# Side-chain requirements for a nanobody against a SPOR domain-containing protein

The binding site on this SPOR domain-containing protein from a Cytophagales bacterium mixes aromatic rings with charged side chains across loops, strands and a helix. A binder has to cover the rings while supplying partners for the polar groups it takes out of water. All structures and binding outcomes described here come from computation rather than measurement.

Target sequence: MPTTTGYEYQRGGHPFELRTGHHVVVAVFATYEGAERYTARLNYNGYPAAKFGYLSVREQYYVYISYSADDVGQARTERDRVRRINRDQFSKAWVLSVVDRE

Starting nanobody: QVQLQESGGGTVQPGGSLKLSCSAAPEFLRSIDFVGWFRQAPGQEREFVAGILLKGGTTYYADSVKGRFTISRDNAMNAVYLQMNSVKAEDTAVYYCAAFKLRSGYSGSDANKYWGQGTQVTVSS

Predicted starting complex, target first:
Amino acid sequence: MPTTTGYEYQRGGHPFELRTGHHVVVAVFATYEGAERYTARLNYNGYPAAKFGYLSVREQYYVYISYSADDVGQARTERDRVRRINRDQFSKAWVLSVVDRE
Amino acid sequence: QVQLQESGGGTVQPGGSLKLSCSAAPEFLRSIDFVGWFRQAPGQEREFVAGILLKGGTTYYADSVKGRFTISRDNAMNAVYLQMNSVKAEDTAVYYCAAFKLRSGYSGSDANKYWGQGTQVTVSS
Repeated sequence: MPTTTGYEYQRGGHPFELRTGHHVVVAVFATYEGAERYTARLNYNGYPAAKFGYLSVREQYYVYISYSADDVGQARTERDRVRRINRDQFSKAWVLSVVDRE
Repeated sequence: QVQLQESGGGTVQPGGSLKLSCSAAPEFLRSIDFVGWFRQAPGQEREFVAGILLKGGTTYYADSVKGRFTISRDNAMNAVYLQMNSVKAEDTAVYYCAAFKLRSGYSGSDANKYWGQGTQVTVSS
């Protein structure tokens, strides 16, 4: 069965807020430091472009390895690619979409 | 070398008040978009407490401190303050001031972050 659209959220105004667009998320943390440390580990271990940001509507920090501003299909393709290449870490990678709607 | 200096930590009784200060050179603050307070209790990860956008003055608070803590800025004193009211035992922590140049996403190795050395707040019964 297809997944729901529950992975699409309105962007908040937090200074660490995720940009609008599509993020291939690999981890979620309740704390800034947790997300920062995990991202640093990824940066050091083969994913120098990994970043994290905050989602106000969920009050959590999301670590992502890929970002696409306009093309959810490209994000989904990248999600599927990293799931295949690094099954030990990224078998549960998913696409989080942030939209600029009220 | 030290870009940010925290002060004002100490011991306070539950229900009491304490005011923390984060000061920096005005030249440094002109390059900064956001100043935040973070805290770390023993055995815990560092958590966001409150922050302020230096342009416009918009403030942000963690749910655990909303209504009790107030962040403010004094341009004349080149300082950002955290007024802590109605303090609780769970507020005991080292409090860090941090300055940020905002970017689209943050890396764990991002050099756009500047941390103070921390100031201890202890809420003793």

Residues are numbered sequentially along each chain, without an antibody numbering scheme. Every substitution is in the binder, and each step is compared with the working design, the best one up to that point.

## CDR2 and CDR3 along the target's loop and strand

Step 1 combines Y60T and Y106S. In CDR2, Y60 lies against target G13, H14 and P15 and hydrogen-bonds to the G13 backbone. In CDR3, Y106 covers target F16 and F52 and pairs its backbone with that of F52. The computed result is weaker binding, and the starting sequence remains the working design. The variant cannot be placed reliably, but removing both rings plausibly costs nonpolar contact.

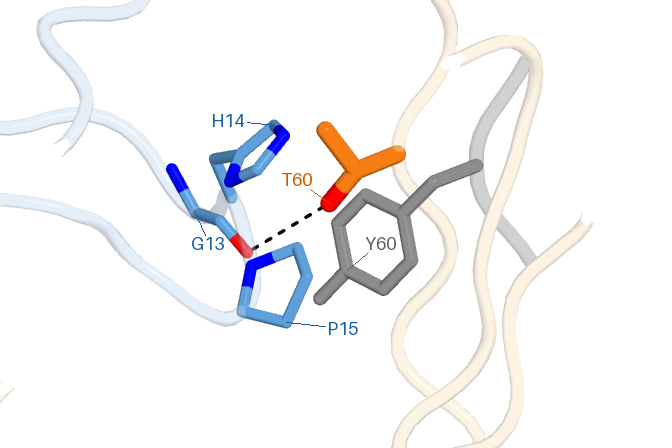
Y60T beside target G13, H14 and P15, with the old side chain gray, the new one orange and target residues blue. In every panel, a dashed line is a polar contact in that particular model; the text goes by what most predictions agree on, which may be fewer bonds.

Step 2 repeats Y106S with two other CDR3 substitutions, G105A and G108V. G105 only grazes target K51, F52 and Y64, while the G108 backbone hydrogen-bonds to target N43. The binder bearing all three is predicted to stick far better and becomes the working design.

The pose shifts. V108 now covers target F16 and F52, S106 meets target R19 through packing and a backbone hydrogen bond, and A105 makes no lasting contact. Binder S104 loses its hydrogen bond to target K51, but binder S109 settles against K51 and F52 and hydrogen-bonds to the F52 backbone. Valine appears to inherit the tyrosine's nonpolar role, although the gain belongs to the three substitutions together.

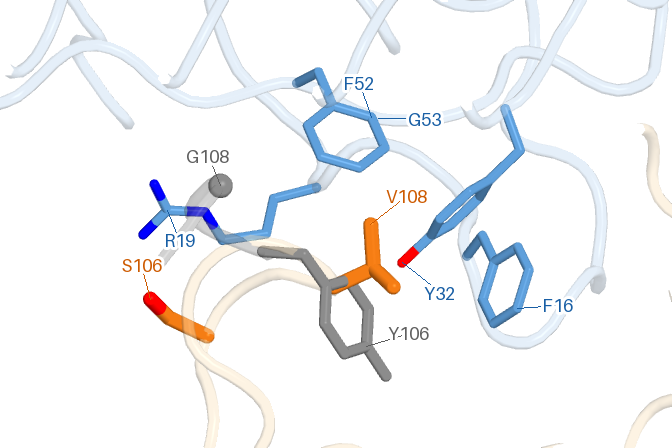
Y106S and G108V near target F16, R19 and F52, with the old binder laid onto the new pose.

Step 3 introduces Y60F, S106G and S109Y. Y60 contacts target G13, H14 and P15, S106 holds target R19, and S109 sits on target K51 and F52. With these in place, the binder is predicted to underperform the working design by a wide margin, and they are dropped. No dependable pose emerges. Lost hydrogen bonds and added bulk at 109 are both possible causes.

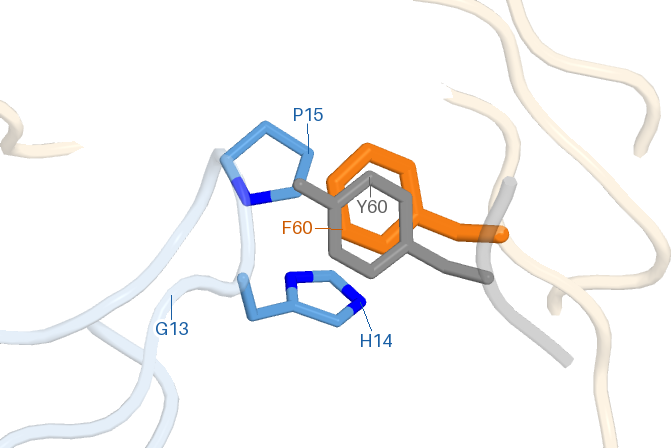
Y60F beside target G13, H14 and P15.

## Contacts around target F16 and F52

Step 4 pairs F34L in CDR1 with N112P in CDR3. F34 rests on target P15 and F16, whereas N112 has no regular partner. Binding is computed to be tighter, and both substitutions are carried forward. L34 keeps the same partners, framework F48 gains contact with target F16, and binder L53 leaves target P15. The smaller leucine may let neighbors settle around F16, or proline, which stays off the target, may stiffen CDR3.

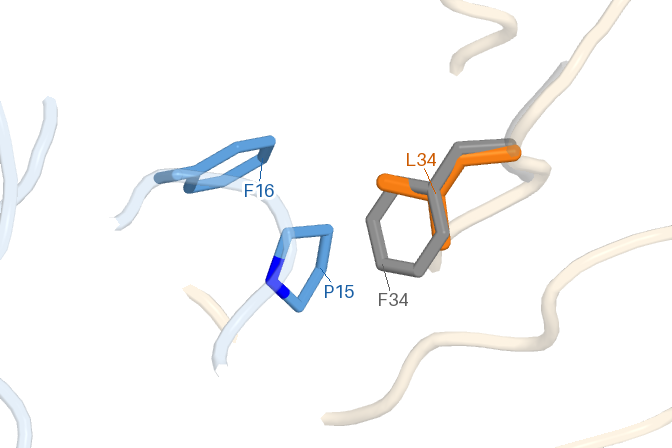
F34L beside target P15 and F16.

Step 5 makes V108R and K113V in CDR3. V108 covers target F16 and F52, and K113 hydrogen-bonds to target Y32. This binder is expected to stick far worse than the working design and is set aside. Its position on the target is uncertain. A long, charged arginine probably suits the aromatic patch poorly, though the lysine's bonding group is also gone.

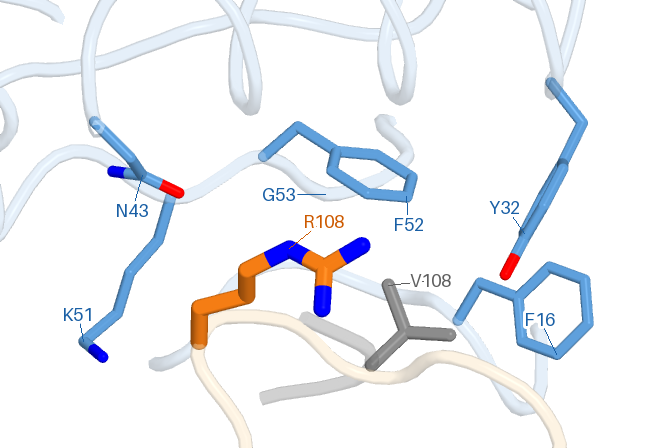
V108R near target F16, Y32 and F52, with the variant laid onto the earlier design's pose.

Step 6 removes two CDR3 hydroxyls through S107A and S109A. S107 only brushes target K51, F52 and Y64, while S109 hydrogen-bonds to the F52 backbone. With both alanines, the binder falls far behind in the prediction, so the serines stay. The model settles on no clear pose. Alanine cannot replace the S109 hydrogen bond, which is a likely explanation, though S107 may also help shape the loop.

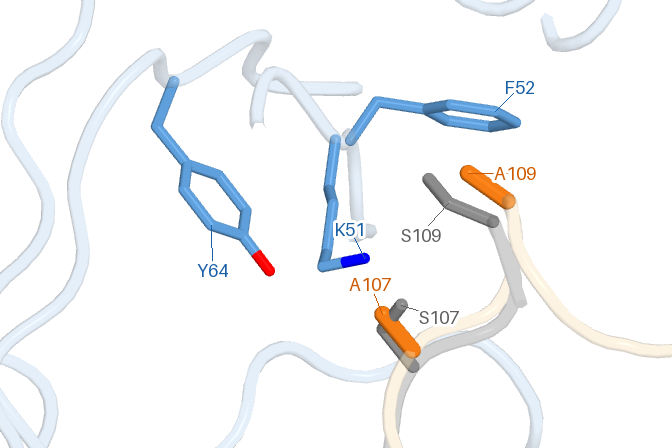
S107A and S109A near target K51, F52 and Y64.

Step 7 combines V108I, S109I and K113M. The original residues respectively cover target F16 and F52, bond to the F52 backbone, and bond to target Y32. The calculation gives much weaker binding, and none is kept. There is no trustworthy pose to inspect, but the set adds bulk where the fit may already be close and removes hydrogen-bonding groups.

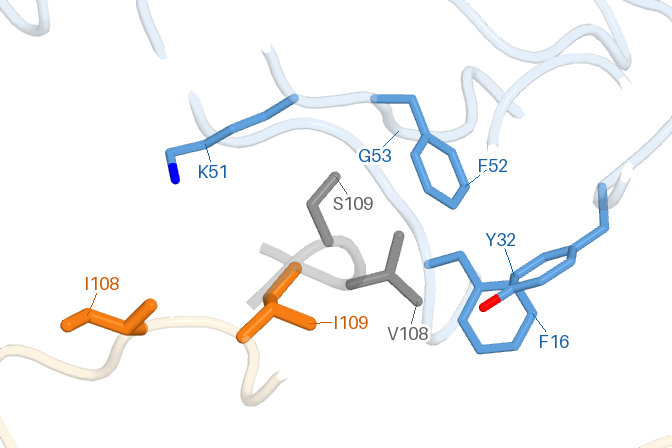
V108I and S109I near target F16, K51 and F52, with the variant laid onto the earlier design's pose.

Step 8 introduces S107V and D110W. S107 sits at the edge of contact with target K51, F52 and Y64, and its CDR3 neighbor D110 forms a salt bridge with K51. The variant is predicted to stick far worse and is discarded. Its placement is unresolved. Tryptophan cannot balance the lysine's charge, and either larger side chain could crowd the loop.

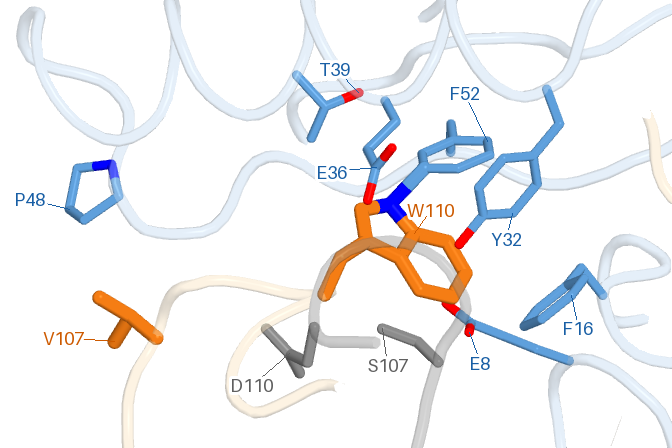
D110W and S107V with target residues including F16, Y32, E36 and F52.

## CDR1, CDR2 and the target loop around P15

Step 9 makes L34I and Y60I. L34 lies on target P15 and F16, and Y60 on target H14 and P15. With the two isoleucines, the binder is expected to underperform greatly, and the working design stands. I34 keeps its partners, but I60 reaches only P15, and binder K113 loses its bond to target Y32. Branching near the backbone may alter the fit, though these modest changes do not clearly explain so large a loss.

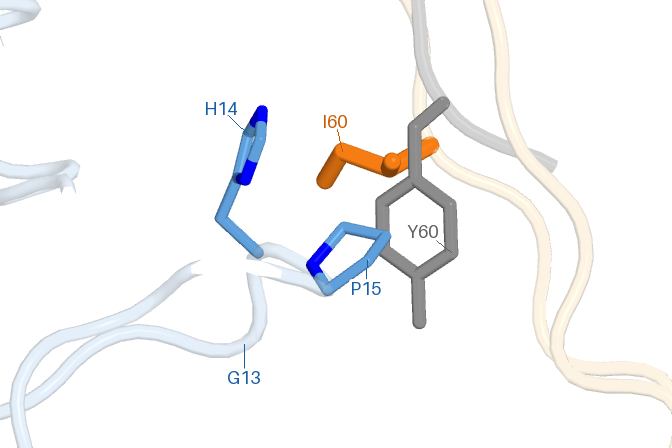
Y60I beside target G13, H14 and P15.

Step 10 combines L53V and Y60H in CDR2 with S109A. L53 has no persistent contact, Y60 rests on target H14 and P15, and S109 bonds to the backbone of target F52. Computed binding is far weaker, and the set is rejected. No credible pose is found. The missing S109 hydroxyl is shared with step 6, which makes it a suspect without clearing the CDR2 substitutions.

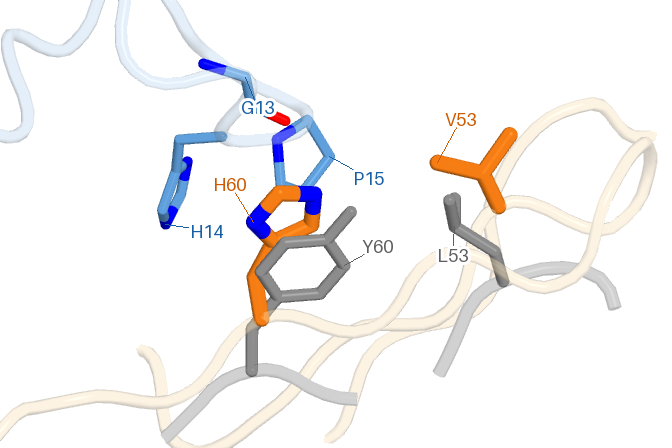
Y60H and L53V near target G13, H14 and P15.

Step 11 makes I32F in CDR1 and K55R in CDR2, where neither original residue consistently touches the target. The binder bearing them is predicted to stick better and becomes the working design. Neither new side chain makes lasting contact, and binder K113 loses its hydrogen bond to target Y32. The contacts do not explain the gain.

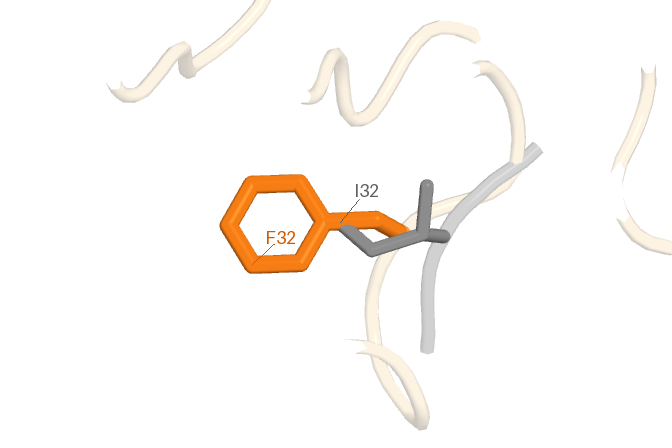
I32F, with no target residue close enough to be drawn.

Step 12 pairs Y60T with K101R. Y60 lies on target H14 and P15, while K101 in CDR3 has no regular partner. With these in place, the binder is predicted to roughly match the working design, which is retained. T60 touches the same target residues as tyrosine, and R101 stays out of contact. A ring at 60 therefore seems dispensable here, despite the loss in step 1, which had a different background and also removed Y106.

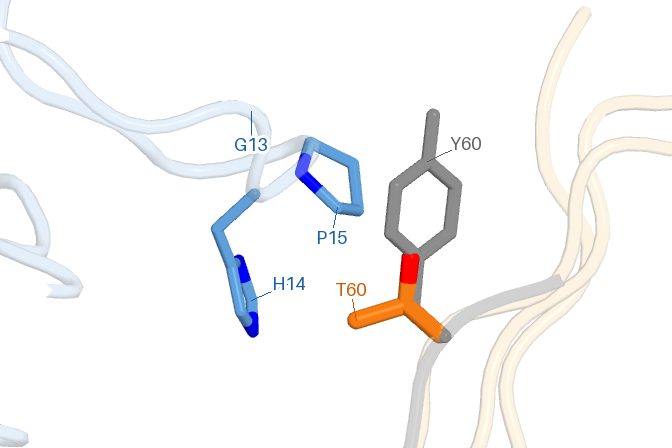
Y60T beside target G13, H14 and P15.

## CDR3 between target R19 and K51, and its neighbors

Step 13 introduces D110L and K113S. D110 lies against target K51 and forms a salt bridge with it, while K113 only skims target Y32 and E36. The computed outcome is much weaker binding, so neither is adopted. The pose is indeterminate. As in step 8, an uncharged residue replaces the aspartate, suggesting that the charge pair matters.

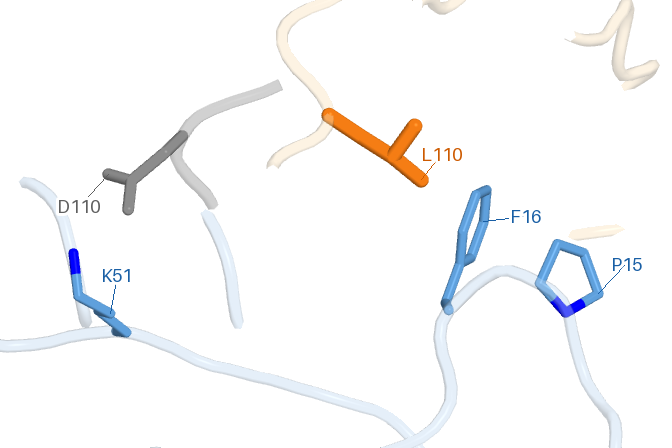
D110L near target P15, F16 and K51, with the variant laid onto the earlier design's pose.

Step 14 combines Y60F and S107T. Y60 contacts target H14 and P15, and S107 now rests on target K51. This binder is expected to stick far worse and is dropped. No reliable pose accounts for the effect of such conservative substitutions. An extra methyl at 107 could disturb the loop, but Y60F may contribute as well.

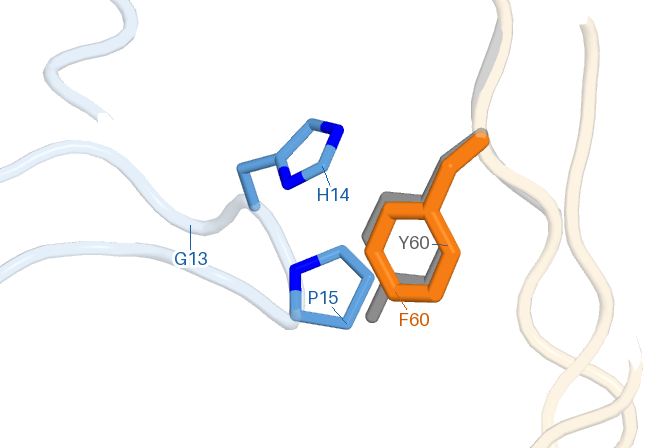
Y60F beside target G13, H14 and P15, with the variant laid onto the earlier design's pose.

Step 15 restores tyrosine through S106Y and adds S109A. S106 contacts target R19, including a hydrogen bond from its own backbone, and S109 bonds to the backbone of target F52. With this pair, the binder is predicted to underperform by a large margin, and the serines remain. Y106 still touches R19, and A109 still touches K51 and F52, but both hydrogen bonds disappear. Binder L102 also leaves target F16. Packing alone seems unable to replace the polar contacts.

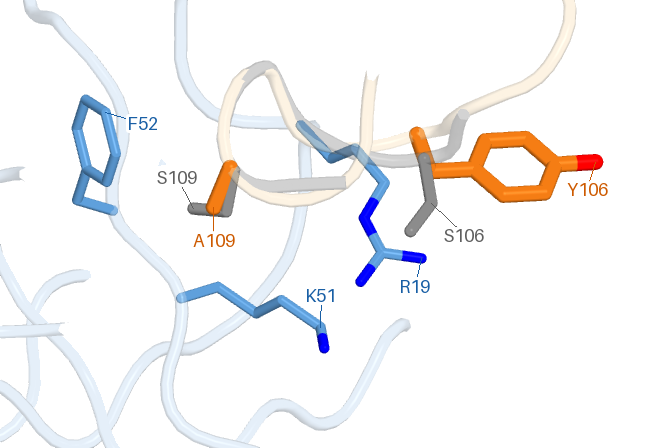
S109A and S106Y near target R19, K51 and F52.

Step 16 makes L34F and V108A. L34 touches target P15 and F16, while V108 now spans target F16, Y32 and F52. Binding is computed to be far weaker, and the working design is unchanged. F34 keeps the same partners, but A108 reaches only F16, and binder F100 loses target Y32. Alanine probably underfills the aromatic patch, although reversing F34L may add to the loss.

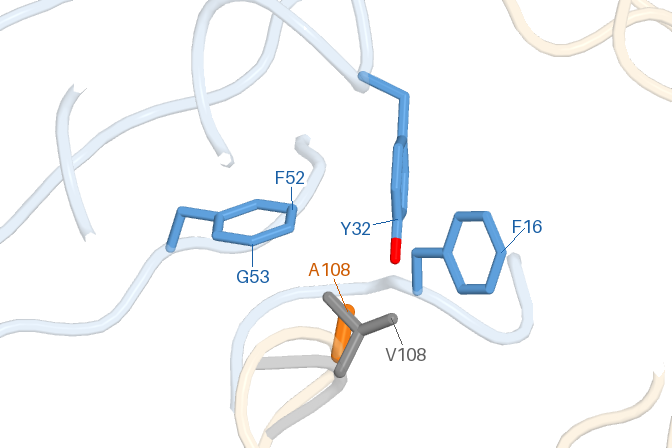
V108A among target F16, Y32, F52 and G53.

Step 17 pairs Y60F with K113V. Y60 rests on target H14 and P15, and K113 lies just within reach of target Y32 and E36. The variant is predicted to stick far worse and is not kept. It has no well-defined pose, and the old contacts offer little explanation. Both substitutions appeared in earlier losses, always alongside others.

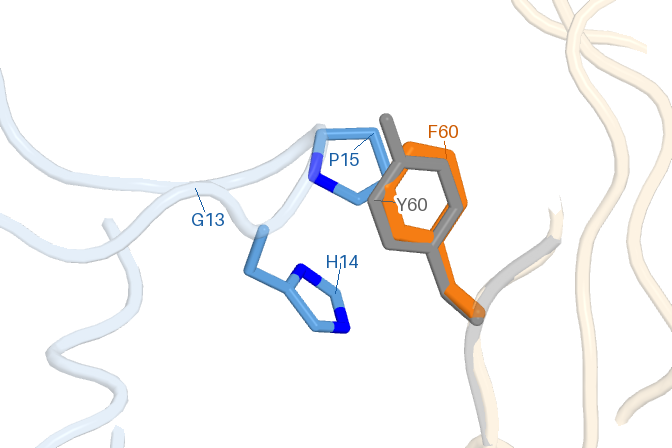
Y60F beside target G13, H14 and P15, with the variant laid onto the earlier design's pose.

Step 18 introduces L102I and S109R in CDR3. L102 covers target P15 and F16, and S109 sits against target K51 and F52, bonded to the F52 backbone. With both in place, the binder is expected to fall far short of the working design, and they are discarded. The model cannot position it with confidence. Arginine would put bulk and positive charge beside K51, a plausible source of crowding and repulsion.

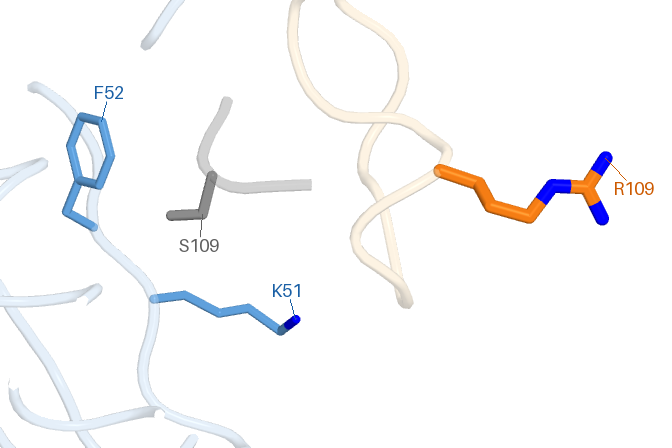
S109R near target K51 and F52, with the variant laid onto the earlier design's pose.

Step 19 pairs L102I with S106D. L102 lies on target P15 and F16, and S106 on target R19. Computed binding is essentially unaltered, so the working design stays. I102 keeps P15 but loses F16, while D106 preserves the serine's contacts and adds a salt bridge to R19. The two effects may cancel. Because L102I is tolerated here, S109R is the likelier cause of the loss in step 18.

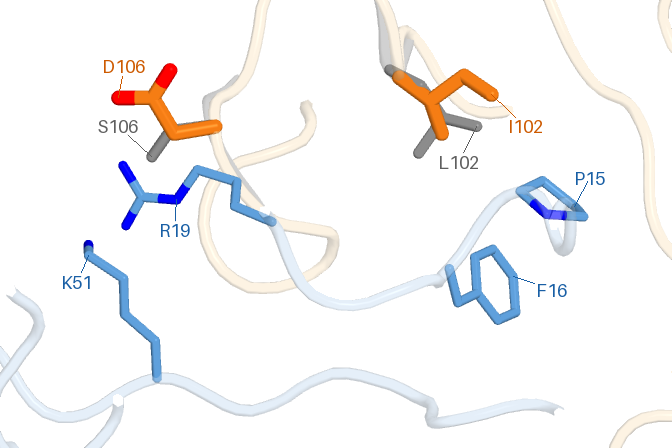
S106D and L102I near target P15, F16, R19 and K51.

## The complete interface

The best design overall comes from step 11 and carries I32F, F34L, K55R, G105A, Y106S, G108V and N112P. It is predicted to bind far better than the starting nanobody, with a confidently modelled interface.

Final sequence: QVQLQESGGGTVQPGGSLKLSCSAAPEFLRSFDLVGWFRQAPGQEREFVAGILLRGGTTYYADSVKGRFTISRDNAMNAVYLQMNSVKAEDTAVYYCAAFKLRSASSVSDAPKYWGQGTQVTVSS

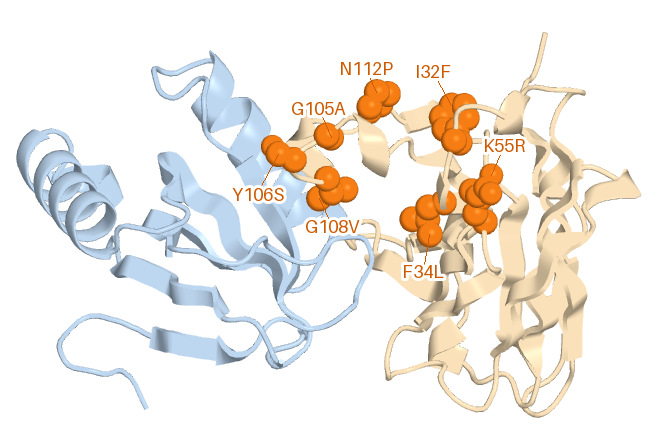
The whole final complex, with the target pale blue, the binder pale orange and side chains that differ from the start as orange spheres.

The predictions favor nonpolar cover for target P15, F16, Y32 and F52. Binder V108 spans the three aromatic residues, supported by L34 and L102 around P15 and F16, and by F38, F48, F100 and W115 around F16 or Y32. Framework Q40, E45 and R46 supply hydrogen bonds at target T31 and E33, though these positions were never varied.

Around that patch, the predictions favor compact polar side chains: serine at binder 109 for the backbone of target F52, serine at 107 and aspartate at 110 beside target K51, and serine or aspartate at 106 for target R19. At binder 60, tyrosine or, in the later background, threonine can cover target H14 and P15.

The predictions argue against shrinking, enlarging or charging V108, replacing S107 or S109, and removing the charge of D110. Variants that replace K113 or put phenylalanine, histidine or isoleucine at 60 also fare poorly. Because every step changes more than one residue, these preferences are inferences from combinations, and the one for S109 has the most repeated support.